# A minibinder on the strand and helices of an actinomycete oxidoreductase

The starting design was a 63-residue minibinder set against an SDR family NAD(P)-dependent oxidoreductase from Actinomycetes, possibly just one domain of the protein. Every structure and outcome here came from prediction, and none was measured in an experiment.

Target sequence: MTDAGWPPSGTVLITGGTGALGSEVARWLAGRGVPHLVLTSRTGVAPDGLVEELATLGARVTVAACDVADRDALARVLADVPVDVPLTGIVHAAGLDAPQLLDDVTPQEFSSVLRAKVDGTVHLDELTEGLPLQLFVVF

Starting binder: LRKRPGYYVDLNDIEDEESPAYLKDPKDFDPDFSNPYMQFKSKELAREFAKFLREYLAKERKR

The predicted pose of the binder on its target:
């Protein structure tokens, strides 16, 4: 197909990929034939069965502990992407599972969520500058 | 993030199956706290992601 952006043919990084939305994005991508998914969370712990499910769908899965506000940590995650499945997509979903109670968010919690979203987005944009990404999604 | 040419999914238009993506002037997609930046290199990828997201959001509602 001449529409070369589908499916993404290498690695897709999903920050917050072990959370509710991030894991659903991971399942969708794996089902569409993406060969490698890197899922990050602060703890680097995936829900039981998620990695196996994604592998059954045909995707190699890497789960990494990464604070997305930490530029050096993000850079290391990106540098570890194997050259045979180069980075082709970014989904920034970190922090989305924490605010189920948006009306009850304290100023401190709001500031932490903003740093993860804003700083993480800037870092990802800078670290992937010039790469021919098939998708770049920031929630 | 307004530097990337391509197709965009606009969360405000997610229910419009005909226009989930378009190559637009980036000033219409200001990625701040309330409007996710969702950019794709192909129109088909953008359309398929919008379909996925629409279905996901429908499942997250109470029935």
């Amino acid at each position: 197909m001449t529409d070369a952006g589908w499916p993404p043919s290498g690695t897709v990084l999903i920050t917050g990929g072990t959370g509710a939305l991030g894991s659903e994005v991971a399942r969708w991508l794996a089902g569409r034939g993406v060969p490698h998914l890197v899922l990050t969370s602060r703890t680097g712990v995936a829900p039981d069965g998620l990695v196996e499910e994604l592998a059954t769908l045909g995707a190699r899965v890497t789960v990494a502990a990464c604070d997305v506000a930490d530029r050096d940590a993000l850079a290391r995650v990106l540098a570890d992407v194997p050259v045979d499945v180069p980075l082709t997509g970014i989904v920034h979903a970190a922090g989305l599972d924490a605010p189920q109670l948006l009306d009850d968010v304290t100023p401190q919690e709001f500031s932490s969520v903003l740093r993860a979203k804003v700083d993480g987005t800037v870092h990802l944009d800078e670290l992937t500058e010039g790469l021919p990404l098939q998708l770049f999604v920031v929630f | 993030l307004r530097k990337r040419p391509g197709y965009y999914v606009d969360l405000n238009d997610i229910e419009d199956e005909e226009s989930p993506a378009y190559l637009k002037d980036p000033k219409d997609f200001d990625p701040d706290f309330s409007n996710p930046y969702m950019q794709f290199k192909s129109k088909e990828l953008a359309r398929e992601f919008a379909k996925f997201l629409r279905e996901y959001l429908a499942k997250e509602r109470k029935r």

The binder's second strand ran alongside the target strand spanning L135 to V138, with backbone hydrogen bonds from binder Y37, Q39 and K41 to target V138, F136 and Q134. Its helix laid L45, F49, F52 and Y56 across a largely nonpolar surface that included the target's W6, L21, V25 and W28. Binder loops reached the target helix bearing V118, T121 and D125, where the binder's R4 formed a salt bridge with D125.

## The paired strands and the helix beside them

Trial 1 changed Y to Q at position 37, in the binder's strand, and F to L at position 49, in its helix. The predicted loss was large. Y37 had rested against the target's F136, and F49 against W28, V137 and F139. The mutant could not be placed reliably, so its contacts were unknown. Two aromatic rings went at once, and neither removal could be blamed alone.

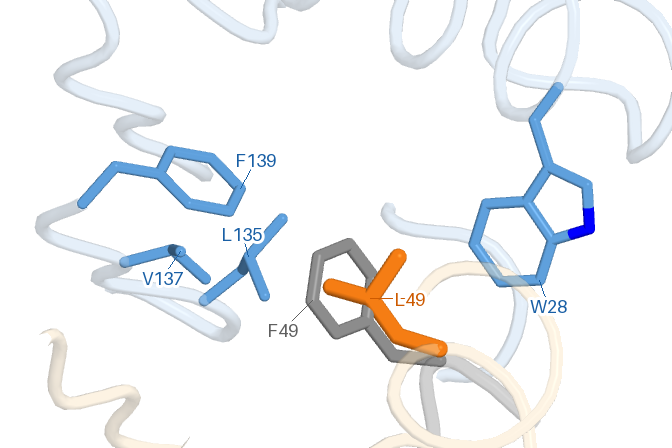
F to L at position 49 near target W28, L135, V137 and F139, with the old side chain gray, the new one orange and target residues blue. Here and below, any dashes link polar atoms that lie close in one sampled model; only those that persist from model to model count as bonds in the text.

In trial 2, P to W at position 36, in the loop before the strand, left computed binding about level. Tryptophan met the target's F139, as proline had. Binder K59 gained a salt bridge to target E24, while binder F33, F49 and L53 lost touch with V118, V137 and F139, respectively. The bigger ring seemed to reshuffle contacts for no net benefit.

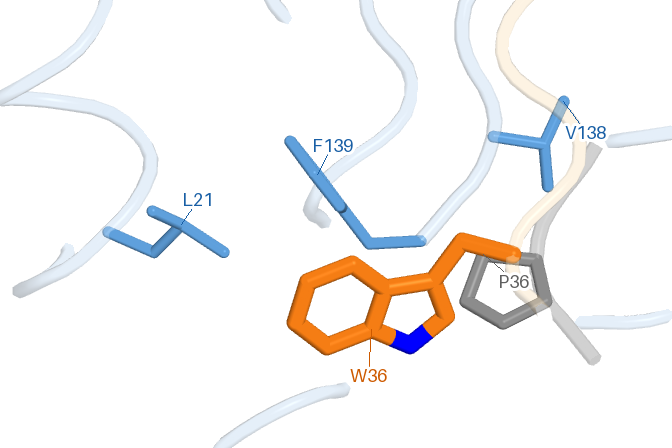
P to W at position 36, with target L21, V138 and F139.

Trial 3 combined M to Y at position 38, in the strand, with E to S at position 44, early in the helix, and ranked about the same. Tyrosine kept methionine's contact with target V137 and extended to F139, but the short serine only grazed target W6, which glutamate had lain against. Binder Y37 picked up target V138, and binder L53 let go of F139. These changes may have canceled, or each may have mattered little.

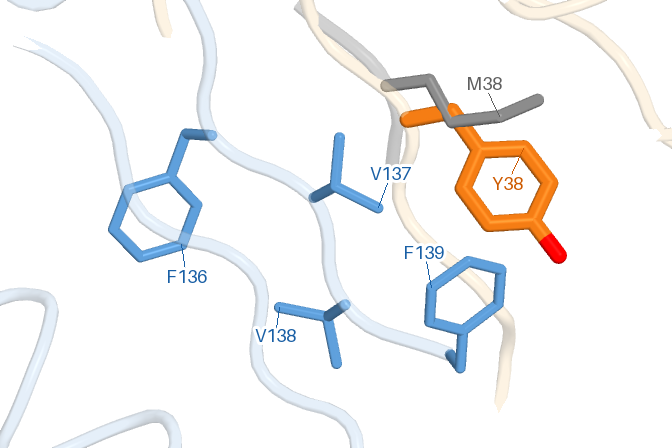
M to Y at position 38, beside target F136, V137, V138 and F139.

P to I at position 36 and E to K at position 44 made up trial 4, which brought no clear predicted change. Isoleucine still touched the target's F139, and lysine still touched W6, though binder F33 and L53 again lost their partners. Both glutamate and lysine have a run of methylene groups that can lie on a ring, which may be why the charge reversal was tolerated here.

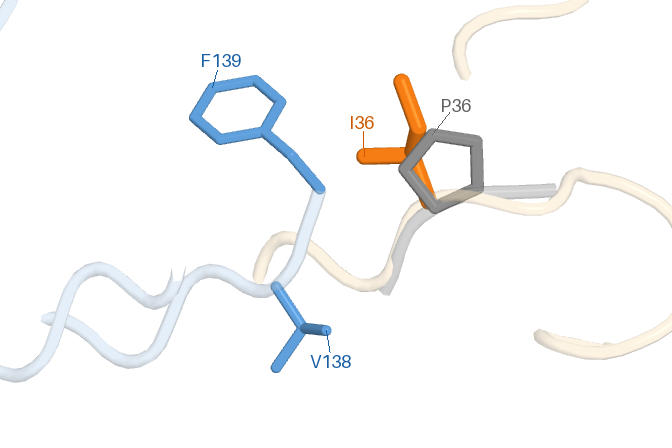
P to I at position 36, next to target V138 and F139.

Trial 5 tried M to L at position 38 with S to K at position 42, in the loop before the helix. Computed binding hardly moved. Leucine reached the target's F139 as well as V137. Serine had only brushed target G5, and lysine made similarly faint contact with A4, G5 and Q134. Even a new salt bridge from binder R2 to target D125 did not lift the design, and the start remained the running best.

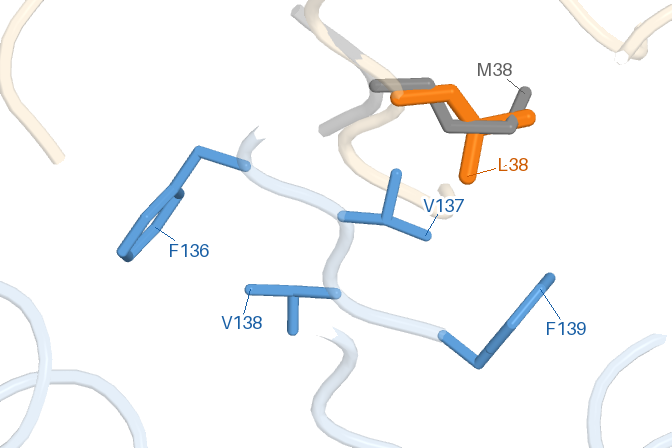
M to L at position 38, along target residues F136 to F139.

## The helix face over the target's W6 and W28

Trial 6 made F to L at position 49 by itself, and the design ranked lower. Phenylalanine had spanned the target's W28, V137 and F139, whereas the leucine version had no dependable modelled position. This substitution was therefore enough for a predicted loss, perhaps because branched leucine fitted poorly where a flat ring had been.

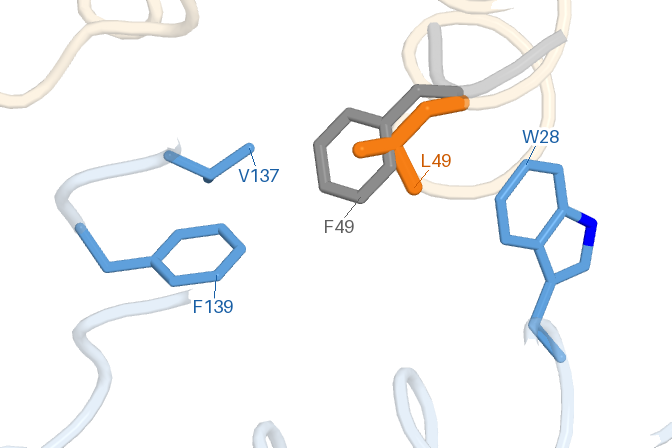
F to L at position 49, among target W28, V137 and F139.

Trial 7 paired E to T at position 44 with F to A at position 49, and computed binding held roughly steady. Alanine retained only the contact with target W28. Threonine stayed against target W6 and added a hydrogen bond to D3, while binder Y37 and M38 gained V138 and F139. Those additions may have compensated for the missing ring. Either way, lost bulk alone was too simple an explanation for leucine's result, since alanine is smaller still.

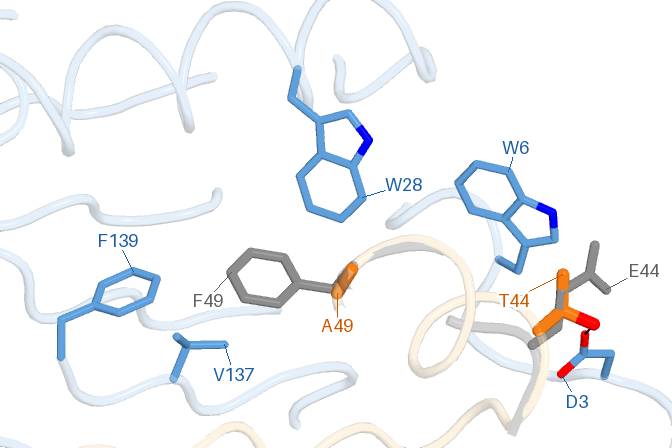
F to A at position 49 and E to T at position 44, with target D3, W6, W28, V137 and F139.

With E to K at position 44 and F to L at position 49, trial 8 gave a predicted loss. Leucine touched the target's W28 but missed V137 and F139, and this time lysine had no consistent partner in place of W6. New contacts from binder L11 to F139 and from Y37 to V138 did not make up the difference. The result matched that of leucine alone, leaving lysine's share uncertain.

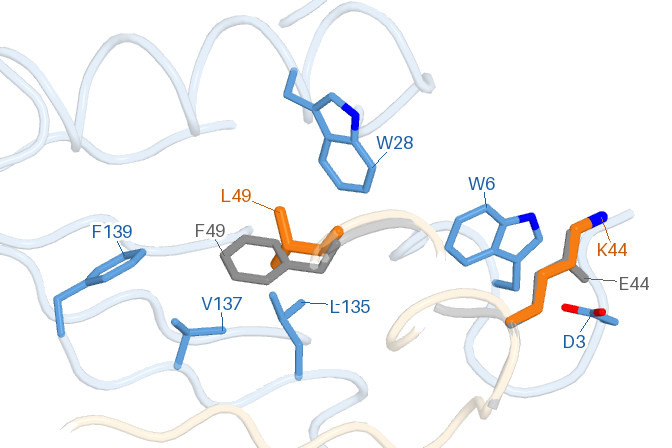
F to L at position 49 and E to K at position 44, with target D3, W6, W28, L135, V137 and F139.

Trial 9 introduced L to F at position 45 and F to W at position 52, both on the helix. Computed binding went up, and this became the running best. F45 kept leucine's contacts with the target's W6, P8, W28 and Q134 and added L29 and L135. W52 covered the same E24, V25 and W28 as before. Elsewhere, binder S34, M38 and K41 gained target L114, F139 and G5, while binder L1 and F33 slipped off D125 and V118. Larger rings plausibly filled this nonpolar surface more completely, although neither mutation was tried separately.

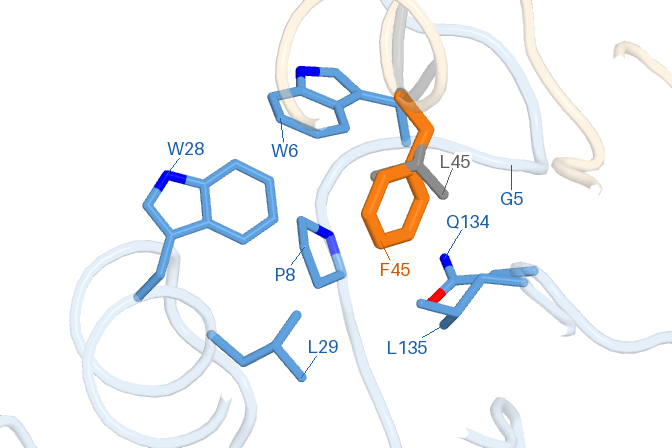
L to F at position 45, amid target G5, W6, P8, W28, L29, Q134 and L135.

Trial 10 took that design and changed L to E at position 1, the binder's N-terminus, and F to L at position 49. It ranked far lower. L1 had only skimmed the target's D125, while F49 had bridged W28, V137 and F139, and the mutant's placement was too uncertain to read. Glutamate near an aspartate could be repulsive, but this pairing could not show that.

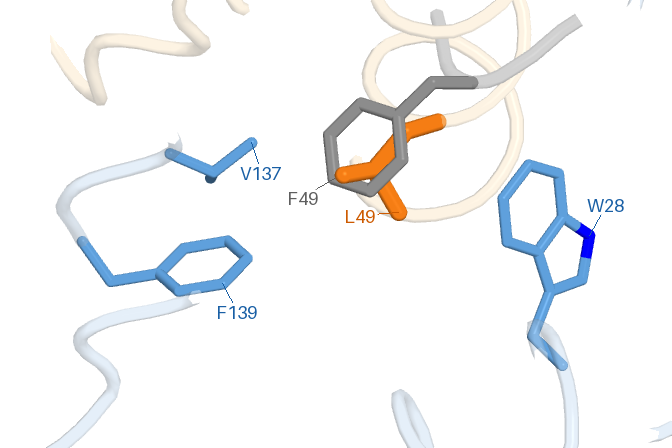
F to L at position 49, shown with target W28, V137 and F139.

In trial 11, F to L at position 49 was the only mutation, and computed binding fell sharply. Again no trustworthy arrangement emerged to replace the ring's contacts with target W28, V137 and F139. The previous loss thus needed no help from glutamate, and the larger rings at binder positions 45 and 52 had not made leucine acceptable.

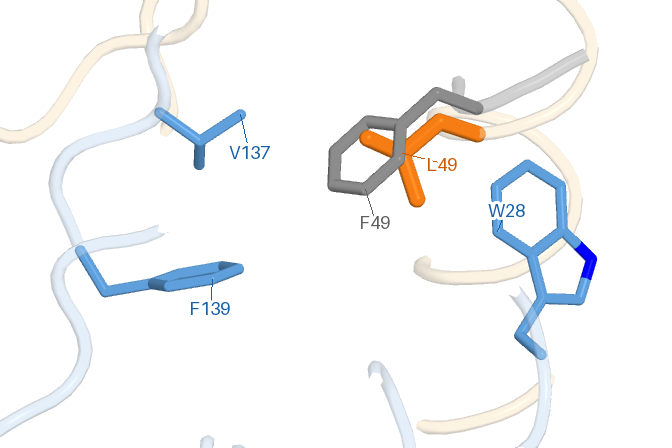
F to L at position 49, facing target W28, V137 and F139.

## The strand and the far end of the helix

Trial 12 joined M to I at position 38 with Y to F at position 56, late in the helix, for a large predicted loss. M38 had contacted the target's V137 and F139, and Y56 had lain on L21 and E24. The new complex was too uncertain to interpret. Isoleucine branches close to the backbone, unlike the tyrosine and leucine tolerated earlier, and phenylalanine lacks tyrosine's hydroxyl. Either could have mattered, and the contacts did not say which.

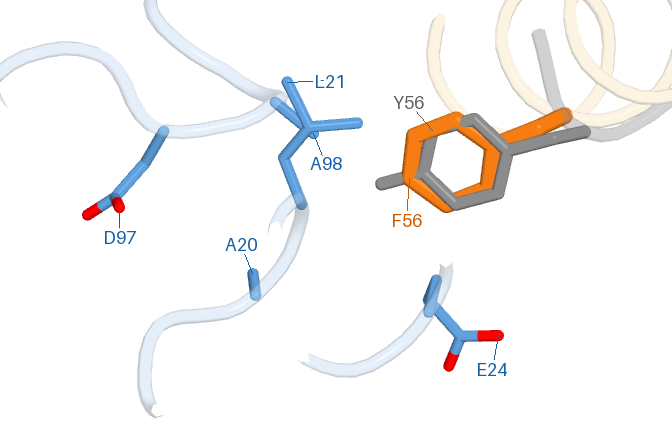
Y to F at position 56, near target A20, L21, E24, D97 and A98.

Q to V at position 39, in the strand, left the ranking essentially unchanged in trial 13. Valine preserved the backbone hydrogen bond to target F136 and added nonpolar contact with that residue. Around it, binder R4 traded a backbone hydrogen bond at target L131 for one at D125, and binder S34 lost L114. Strand pairing uses main-chain atoms, which probably gave the side chain some freedom.

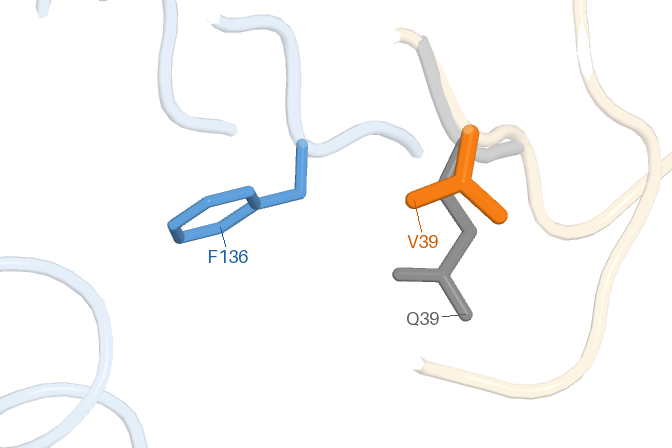
Q to V at position 39, opposite target F136.

## The loops and the edges of the interface

Trial 14 changed F to P at position 33, in a binder loop, and produced a predicted gain, making it the running best. In the preceding best design, F33 had sat against the target's T121, V122 and D125. Proline kept T121 and V122 and exchanged D125 for V118. Binder L1 regained D125 and binder R2 formed a salt bridge with target E129, although binder R4, S34 and M38 lost L131, L114 and F139. Proline's compact ring may have suited the nonpolar side of this target helix while stiffening the loop.

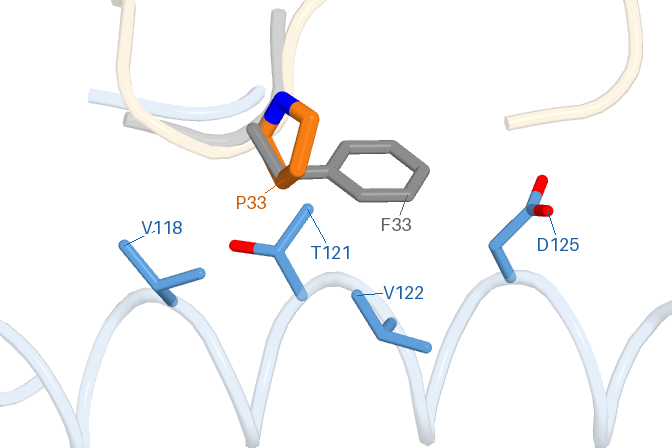
F to P at position 33, against target V118, T121, V122 and D125.

In trial 15, E to D at position 44 and L to Y at position 53, both in the helix, sent computed binding down. Aspartate did not maintain glutamate's contact with target W6, while tyrosine met F139 just as leucine had. Binder K41 and S42 also lost target G5, and binder F45 lost Q134. This suggested loosening around the start of the helix, but the bulkier residue at 53 could also have been responsible.

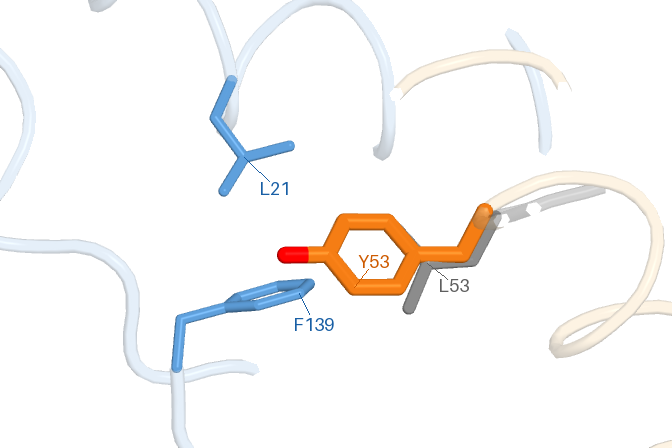
L to Y at position 53, with target L21 and F139.

Trial 16 combined L to H at position 1 with Q to N at position 39, and it ranked higher, becoming the running best. L1 had by then been resting on the target's T121, V122 and D125, whereas histidine made no lasting contact. Asparagine kept the backbone hydrogen bond to F136, and binder R2 no longer pressed against target E129. The contacts did not explain the gain, and neither mutation could be credited alone.

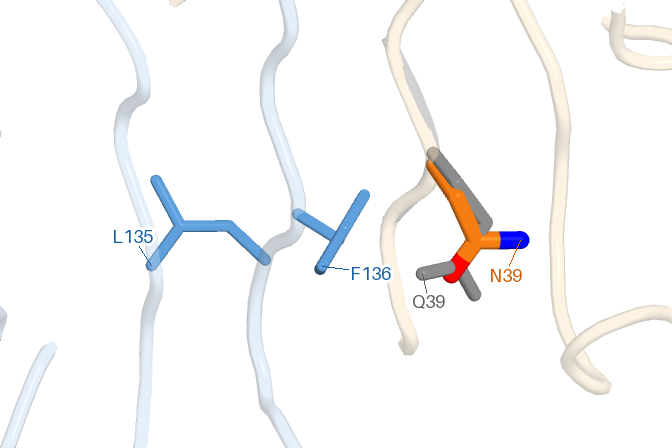
Q to N at position 39, beside target L135 and F136.

## What this target wants from a binder

The design from trial 16 was the best overall, ranking far above the start with a confidently predicted interface. It carried L to H at position 1, F to P at 33, Q to N at 39, L to F at 45 and F to W at 52.

Final binder: HRKRPGYYVDLNDIEDEESPAYLKDPKDFDPDPSNPYMNFKSKEFAREFAKWLREYLAKERKR

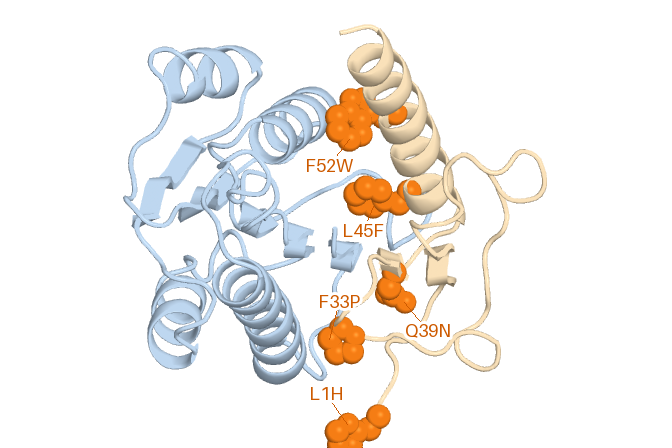
The whole final complex, with the target pale blue, the binder pale orange and side chains that differ from the start as orange spheres.

The predictions favored a binder strand paired with the target through backbone bonds at positions 37, 39 and 41, with nonpolar side chains at 38 and 40 against target V137. They also favored an aromatic helix face, with binder F45, F49 and W52 gathered around target W28, and Y56 over L21 and E24. At the target's other contacted helix, proline at binder position 33 beat phenylalanine. Binder R4 kept its salt bridge to D125, though it was never varied.

Binder positions 36, 42 and 44 accepted some quite different side chains without predicted benefit, and position 1 needed no target contact. The clearest thing to avoid was leucine at 49, which lowered computed binding in every design that had it, even though alanine passed alongside T44. The binder pairs I38 with F56 and D44 with Y53 were also disfavored in the predictions, with the responsible member of each unresolved.